Substitutions in a minibinder against a HicB family antitoxin

The target is a type II toxin-antitoxin system HicB family antitoxin from Pseudomonadota, possibly a single domain of it.

Target sequence: MFDYPVTLTPDDGSVLVTFADVPEAITFGINEEDALSKAVDALETGLSFYVDAGKPLPLASQAATGQKTVRPSALELPRLNAYQALTEQGVK

Starting binder sequence: DSIFDIQVEIYEKMIKQLKQREGIDEELLEILVVLLKEAIEQKNIIREIEANPDRSEEEERELKEARQRLKELLVEIREFIKAIRRNN

Co-folded model of the target and the binder:
């Protein structure tokens, strides 16, 4: 449900983090491990843009074979699930 | 559009939203605005240097430094946005 495919791209000594389904979620790490760590925060911040605007959350695409996914923290998941359920029921 | 243009635009919108909320930590918001202005300055430096096809070695070094500084600023901006949102 909230396992978003993530793309890690080398960028001039850094690792760029992008999410095809959440264009607002962008960050950089000093290496792959750092980039994946920062990806959680970037995803949460990107999704918060939709919540603050009252918009439906982007749906997570199915990850390609071998593609990594990132999900929101355990603290944020219940809030996002509740928000999504309300927007799917047409409460706007 | 470049990744940097997209990220700056998104953060500008988020900051406008935060300015409208009650109980916002004004000190943190002021820092956030300063960081955004620095990010825009670095983005403009990058654009100017990249427009020159005959860049010197020093200009290439300046470009690399500006890109690195912008990446750091964008991460800092997100951290402040999260901190402000946590504090309501």
């Amino acid at each position: 449900m909230f396992d978003y495919p993530v793309t890690l791209t080398p960028d001039d000594g850094s690792v760029l983090v992008t999410f095809a389904d959440v264009p607002e979620a962008i960050t950089f790490g000093i290496n792959e491990e750092d980039a994946l760590s920062k990806a959680v925060d970037a995803l949460e911040t990107g999704l918060s843009f939709y919540v603050d605007a009252g918009k439906p959350l982007p749906l997570a695409s199915q990850a390609a074979t071998g593609q990594k996914t990132v999900r929101p923290s355990a603290l944020e998941l219940p809030r996002l699930n509740a928000y999504q359920a309300l927007t799917e029921q047409g409460v706007k | 559009d470049s990744i940097f243009d997209i990220q700056v635009e998104i953060y500008e919108k988020m900051i406008k939203q935060l300015k409208q909320r009650e109980g916002i930590d004004e000190e943190l918001l002021e820092i956030l605005v300063v960081l955004l202005k620095e990010a825009i300055e670095q983005k403009n430096i990058i654009r100017e240097i990249e427009a020159n096809p005959d860049r010197s070695e020093e200009e290439e070094r300046e470009l690399k430094e500006a890109r690195q500084r912008l990446k750091e600023l964008l991460v800092e901006i997100r951290e402040f946005i999260k901190a402000i949102r946590r504090n309501n």

All structures and outcomes here are computed predictions, and none has been checked by measurement.

Should V75D+N88Q be made, recognition of the target is predicted to improve. In the binder's third helix, V75 only packs against target K38, whereas D75 forms a salt bridge with it and a hydrogen bond to target T27. Loop residue 88 makes no lasting contact in either form, so the polar fit at 75 is the likelier cause. This variant becomes the parent sequence.

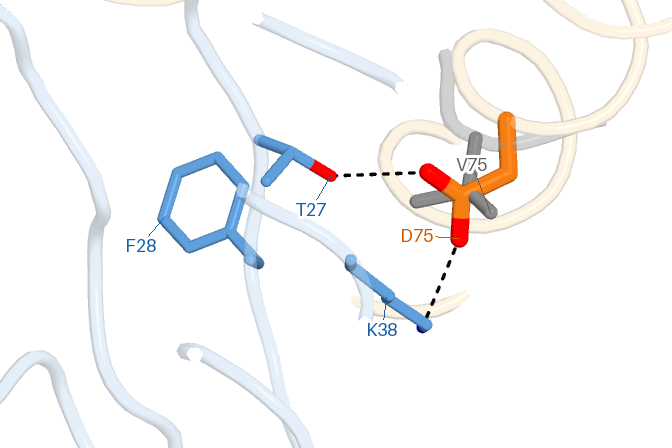
V75D beside target T27, F28 and K38, with the old side chain gray, the new one orange and target residues blue. Dashes in these pictures mark polar contacts in a single prediction; the text goes by what most predictions agree on, which may be fewer bonds.

On the matter of K19E+I24V+E48A, predicted binding is essentially unaffected. These binder positions, in the first helix, a loop and the second helix, do not engage the target before or after. The parent sequence stays.

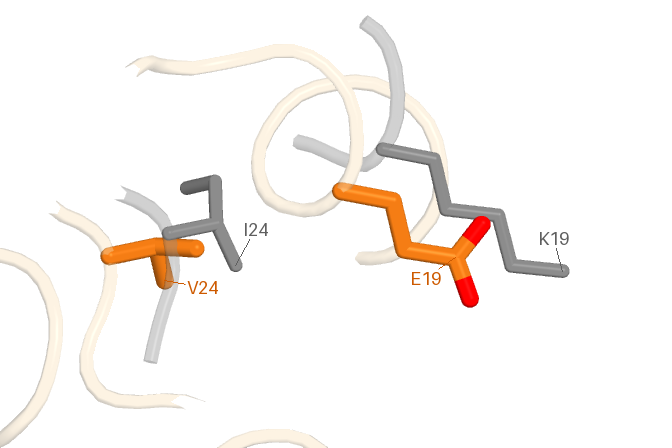
K19E and I24V, with no target residue near enough to draw.

K13W+R78T probably makes a far worse binder, and the model cannot place it reliably. In the parent sequence, K13 of the first helix lies against target F49, while R78 of the third hydrogen-bonds to target T27 and packs against T45. Threonine may be too short to span that gap, though tryptophan could also be responsible.

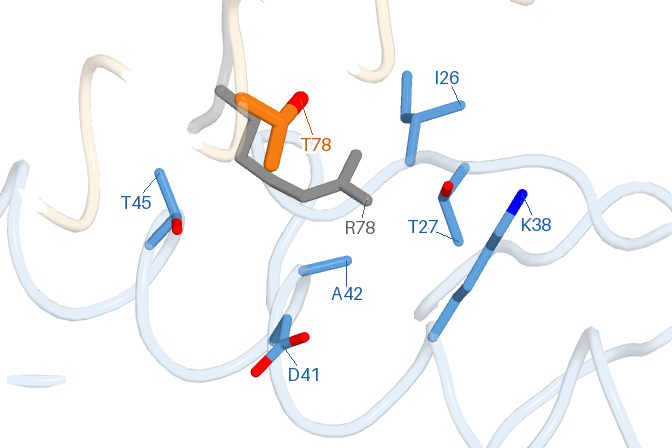
R78T, overlaid on the parent's pose, near target T27, D41 and T45.

With I10T+K64F, recognition is expected to continue much as before. Binder T10 keeps isoleucine's contact with target E24 and adds F49, while F64 rests on target D12, which lysine only grazes. These added contacts bring no clear benefit, and neither substitution is kept.

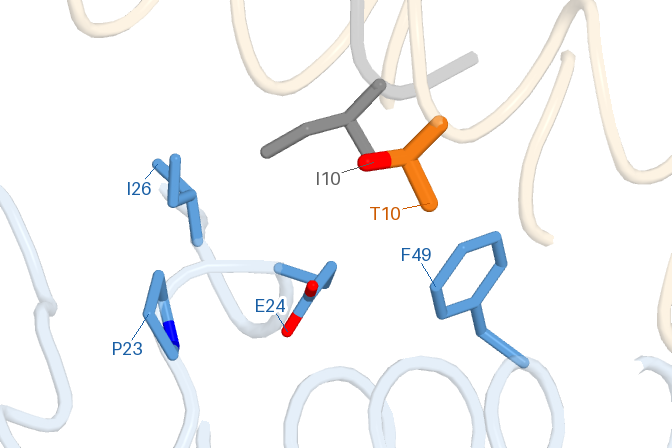
I10T near target E24, I26 and F49.

As for Q7I+I10Q, predicted binding suffers. Binder Q7 hydrogen-bonds to the backbone of target I26; isoleucine cannot, and settles against target L16, I26 and F28. Q10 extends to target P23 and I26 as well as E24. The binder shifts, pulling its I3 and I6 off target I26, which may outweigh the new packing.

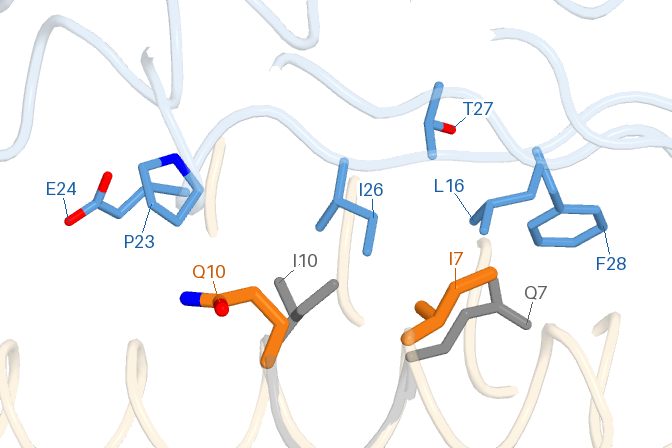
Q7I and I10Q, with the old binder overlaid on the new pose, near target L16, E24, I26 and F28.

K13R+Q17H+R85S is predicted to give a much poorer binder. Binder K13 and Q17 both lose their hold on target F49, and serine gives up R85's packing on target S48 and its salt bridge to D52. Arginine at 13 keeps the charge without the contact, suggesting that charge alone is insufficient there.

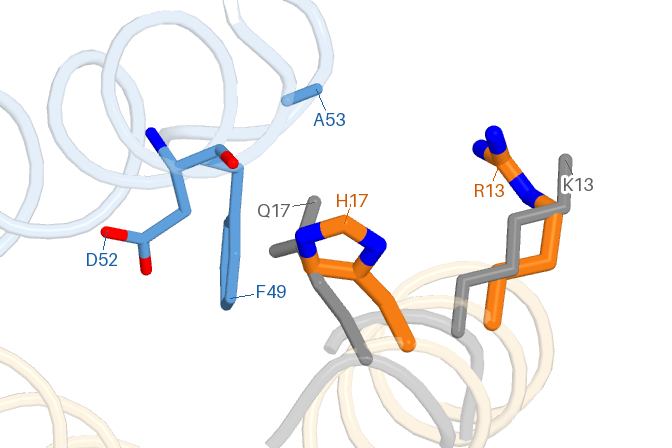
Q17H and K13R near target F49, D52 and A53.

Should R78N+R85N be made, predicted recognition deteriorates sharply, leaving no dependable bound arrangement. Asparagine is polar but short and uncharged, so it probably cannot replace R78's reach to target T27 and T45 or R85's pairing with target D52.

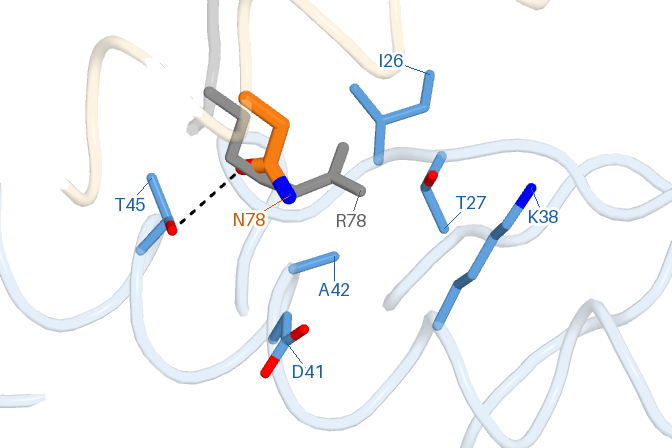
R78N near target T27, D41 and T45.

In the case of S2G+K13A+M14F, modelled binding suffers greatly. Binder position 2 stays clear of the target. A13 loses target F49, and F14 keeps F49 but drops methionine's contact with target T45. Binder Q17 also leaves F49 as I10 and Y11 move onto it, so this ring seems sensitive to which side chains surround it.

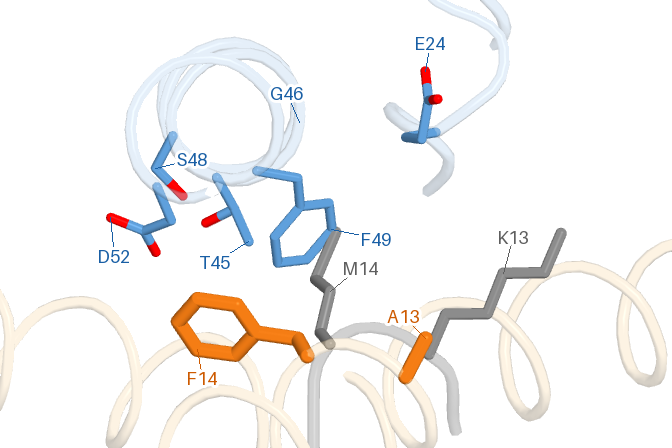
M14F and K13A near target E24, T45 and F49.

I10Q+R67M+R78I is probably a far worse binder, with no trustworthy placement in the model. It alters the contact with target E24, removes R67's salt bridge to target D11 and puts a hydrocarbon where R78 bonds to target T27. Stripping positive charge from the third helix plausibly suits this acidic surface poorly.

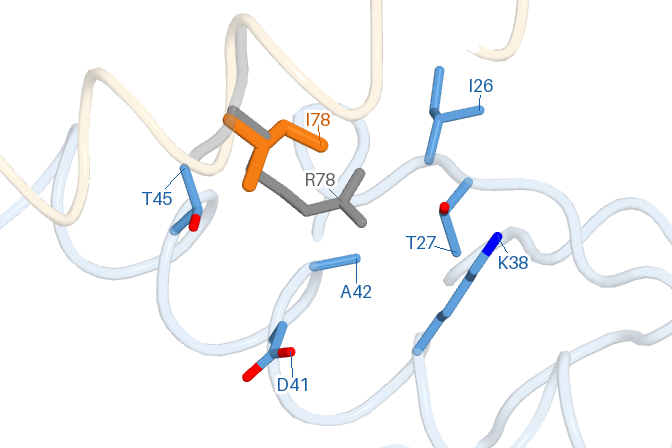
R78I, overlaid on the parent's pose, near target T27, D41 and T45.

If Q7E+M14K+E79H is introduced, predicted recognition remains about the same. Binder E7 still rests on target I26 but loses the backbone hydrogen bond. K14 keeps target F49 and trades T45 for a salt bridge to D52, while H79 removes a negative charge close to target D41. Gains and losses may cancel, and the parent sequence is retained.

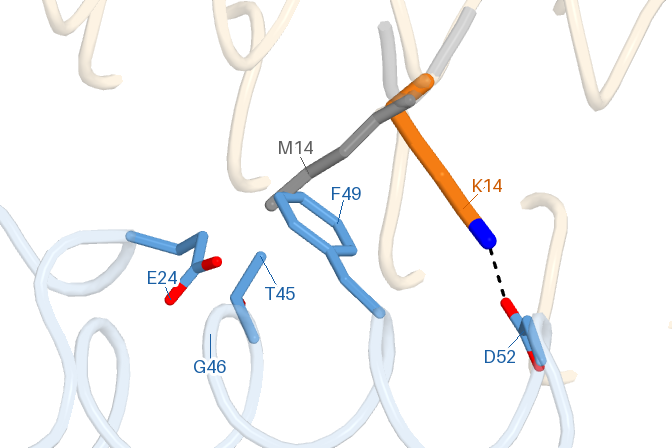
M14K near target T45, F49 and D52.

Regarding F4Y+K13M+K82E, computed binding falls steeply and no convincing complex forms. Binder F4 and K13 ordinarily pack against target F28 and F49, respectively, and K82 pairs with target D41. Glutamate at 82 would turn that attraction into repulsion, a plausible cause that cannot be separated from the other substitutions.

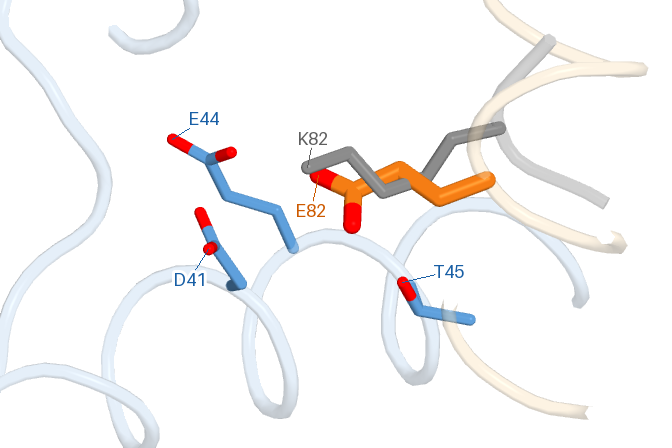
K82E near target D41, E44 and T45.

Q7V+K82Y also reads as a much weaker binder in the prediction. V7 touches target I26 without bonding to its backbone, and Y82 lies against target D41 without a salt bridge. Binder D75 loses target T27, and R78 ends up near the like charge of target K38. Because E7 loses the same backbone bond in a neutral variant, the disturbed third helix looks the stronger explanation.

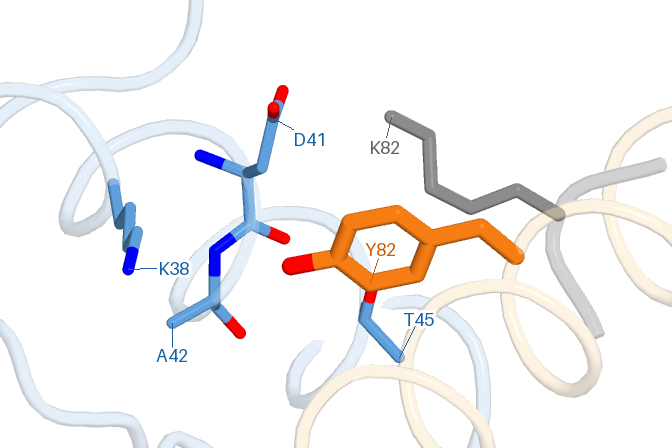
K82Y near target K38, D41 and T45.

Should I10Y+R21H+R85S be made, recognition is expected to deteriorate. Both arginines form salt bridges with target D52 in the parent sequence, and the variant binds in a different orientation. Y10 moves from target E24 to L16 and T18, S85 meets target F49, and loop residue H21 packs against target F49 and Y50 and hydrogen-bonds to E24 and K55. These contacts apparently do not compensate for the original arrangement.

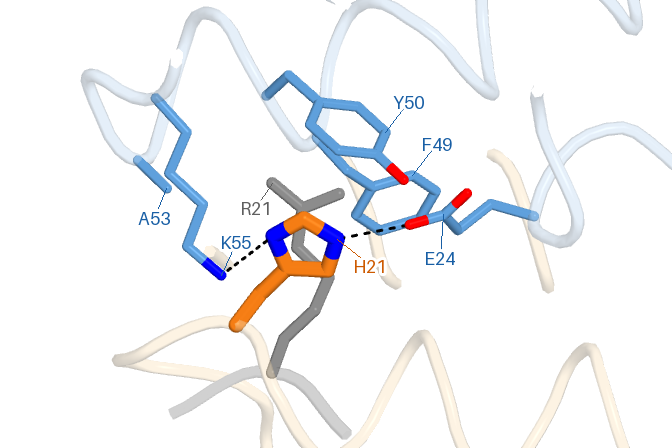
R21H, with the old binder overlaid on the new pose, near target E24, F49, Y50 and K55.

On the matter of I10N+D75N+K82R, predicted binding improves. N10 remains against target E24. N75 keeps the hydrogen bond to target T27 and packs on K38, so the salt bridge there appears dispensable. R82 retains lysine's pairing with target D41, adds one with E44 and hydrogen-bonds to the D41 backbone. Arginine's broad charged tip may suit these neighbouring acids, although its contribution is not isolated. All three substitutions enter the parent sequence.

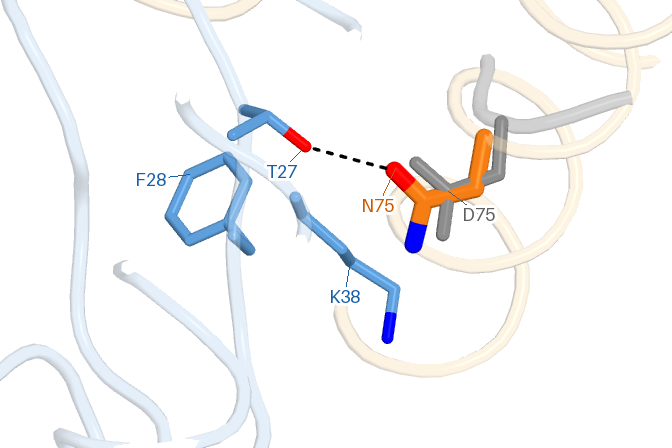
D75N beside target T27, F28 and K38.

I6S+R21N+K64Y is predicted to be a far worse binder than this new parent sequence. S6 loses the hydrophobic contact with target I26, and N21 loses the salt bridge to target D52. Y64 packs on target D12, as phenylalanine does in the earlier neutral variant, which points toward the other two substitutions.

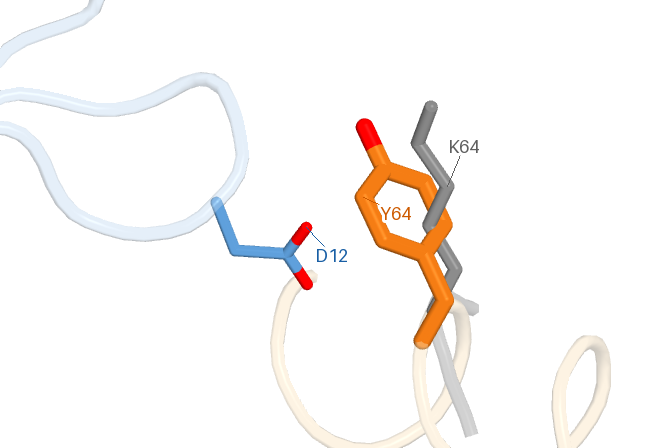
K64Y beside target D12.

With R67L+R85K, modelled recognition deteriorates. Leucine abandons R67's salt bridges to target D11 and D12, whereas K85 preserves both the packing on target S48 and the pairing with D52. The loss at 67 is therefore the likelier cause.

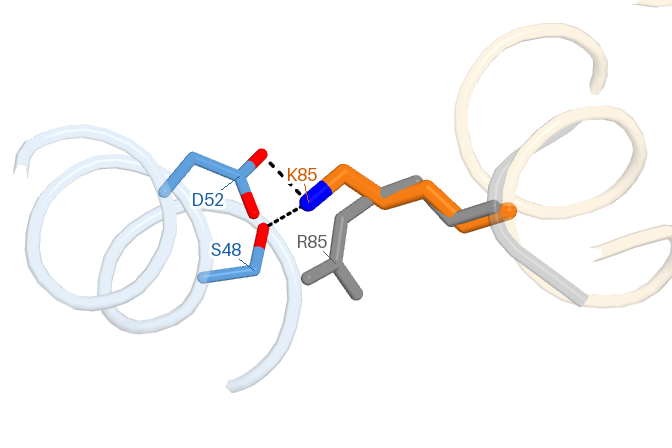
R85K beside target S48 and D52.

As for F4A+R67W+R85Y, predicted binding suffers badly. A4 no longer reaches target F28, and W67 makes no lasting contact with the acidic D11 and D12 of the target. Y85 spreads over target T45, S48, F49 and D52 but forms no salt bridge. Its broader packing seems unable to offset these losses.

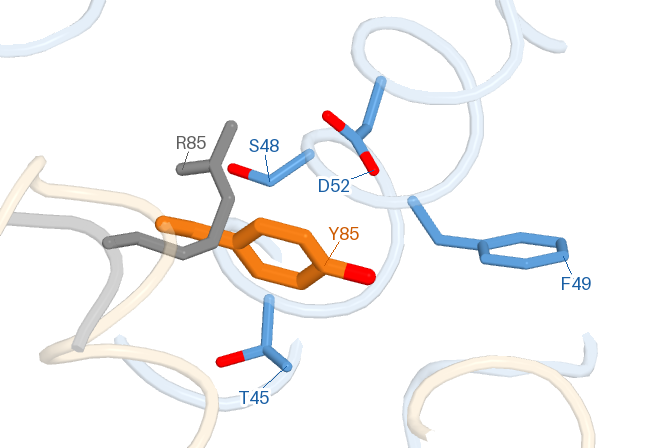
R85Y near target T45, S48, F49 and D52.

R67W+N75T probably gives a much worse binder, according to the model. W67 again loses target D11 and D12. T75 only brushes target F28, giving up T27 and K38, and binder K71 loses its bond to the target D11 backbone. This stretch of the third helix appears to need polar groups with the right reach.

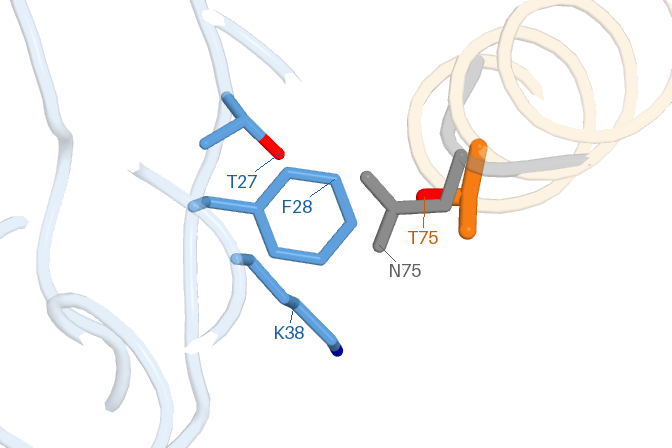
N75T near target T27, F28 and K38.

Should Y11L+R78E+R82Y be made, recognition is predicted to deteriorate severely, with no reliable docking. Binder Y11 only skims target I26, so the arginines probably matter more. E78 would place a negative charge beside target D41, and Y82 cannot form salt bridges with target D41 and E44.

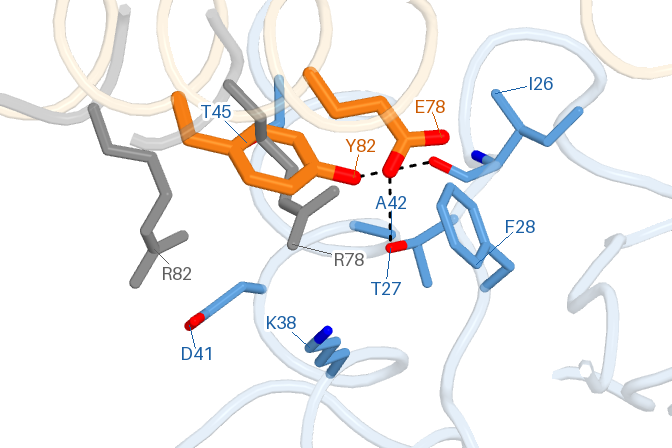
R78E and R82Y near target T27, K38, D41 and T45.

The best design overall by prediction carries I10N+V75N+K82R+N88Q relative to the start.

Final binder sequence: DSIFDIQVENYEKMIKQLKQREGIDEELLEILVVLLKEAIEQKNIIREIEANPDRSEEEERELKEARQRLKELLNEIREFIRAIRRNQ

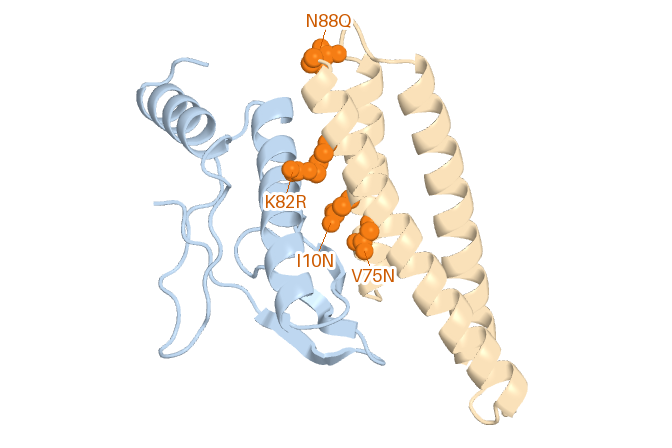
The final complex, with the target pale blue, the binder pale orange and side chains that differ from the start as orange spheres.

The predictions favor a binder whose third helix presents long, positive side chains to the target's acids: R67 at D11 and D12, K71 at D11 and S14, R82 at D41 and E44, and R85 at D52, joined there by loop residue R21. Binder R78, bridging target T27 and T45, looks especially important, since every variant replacing it lacks a reliable complex. At 75, asparagine or aspartate supplies a favored hydrogen bond to target T27.

Along the first helix, the predictions favor hydrophobic I3, F4 and I6 over target L16, F28 and I26, with K13, M14 and Q17 around target F49. Every variant replacing K13 fares far worse, although each carries other substitutions. Position 10 accepts asparagine or threonine beside target E24, while variants with glutamine or tyrosine there do poorly. The changes to avoid are shortening the hydrophobic side chains, making 78 or 82 acidic, and exchanging the charged contacts for aromatic or aliphatic bulk.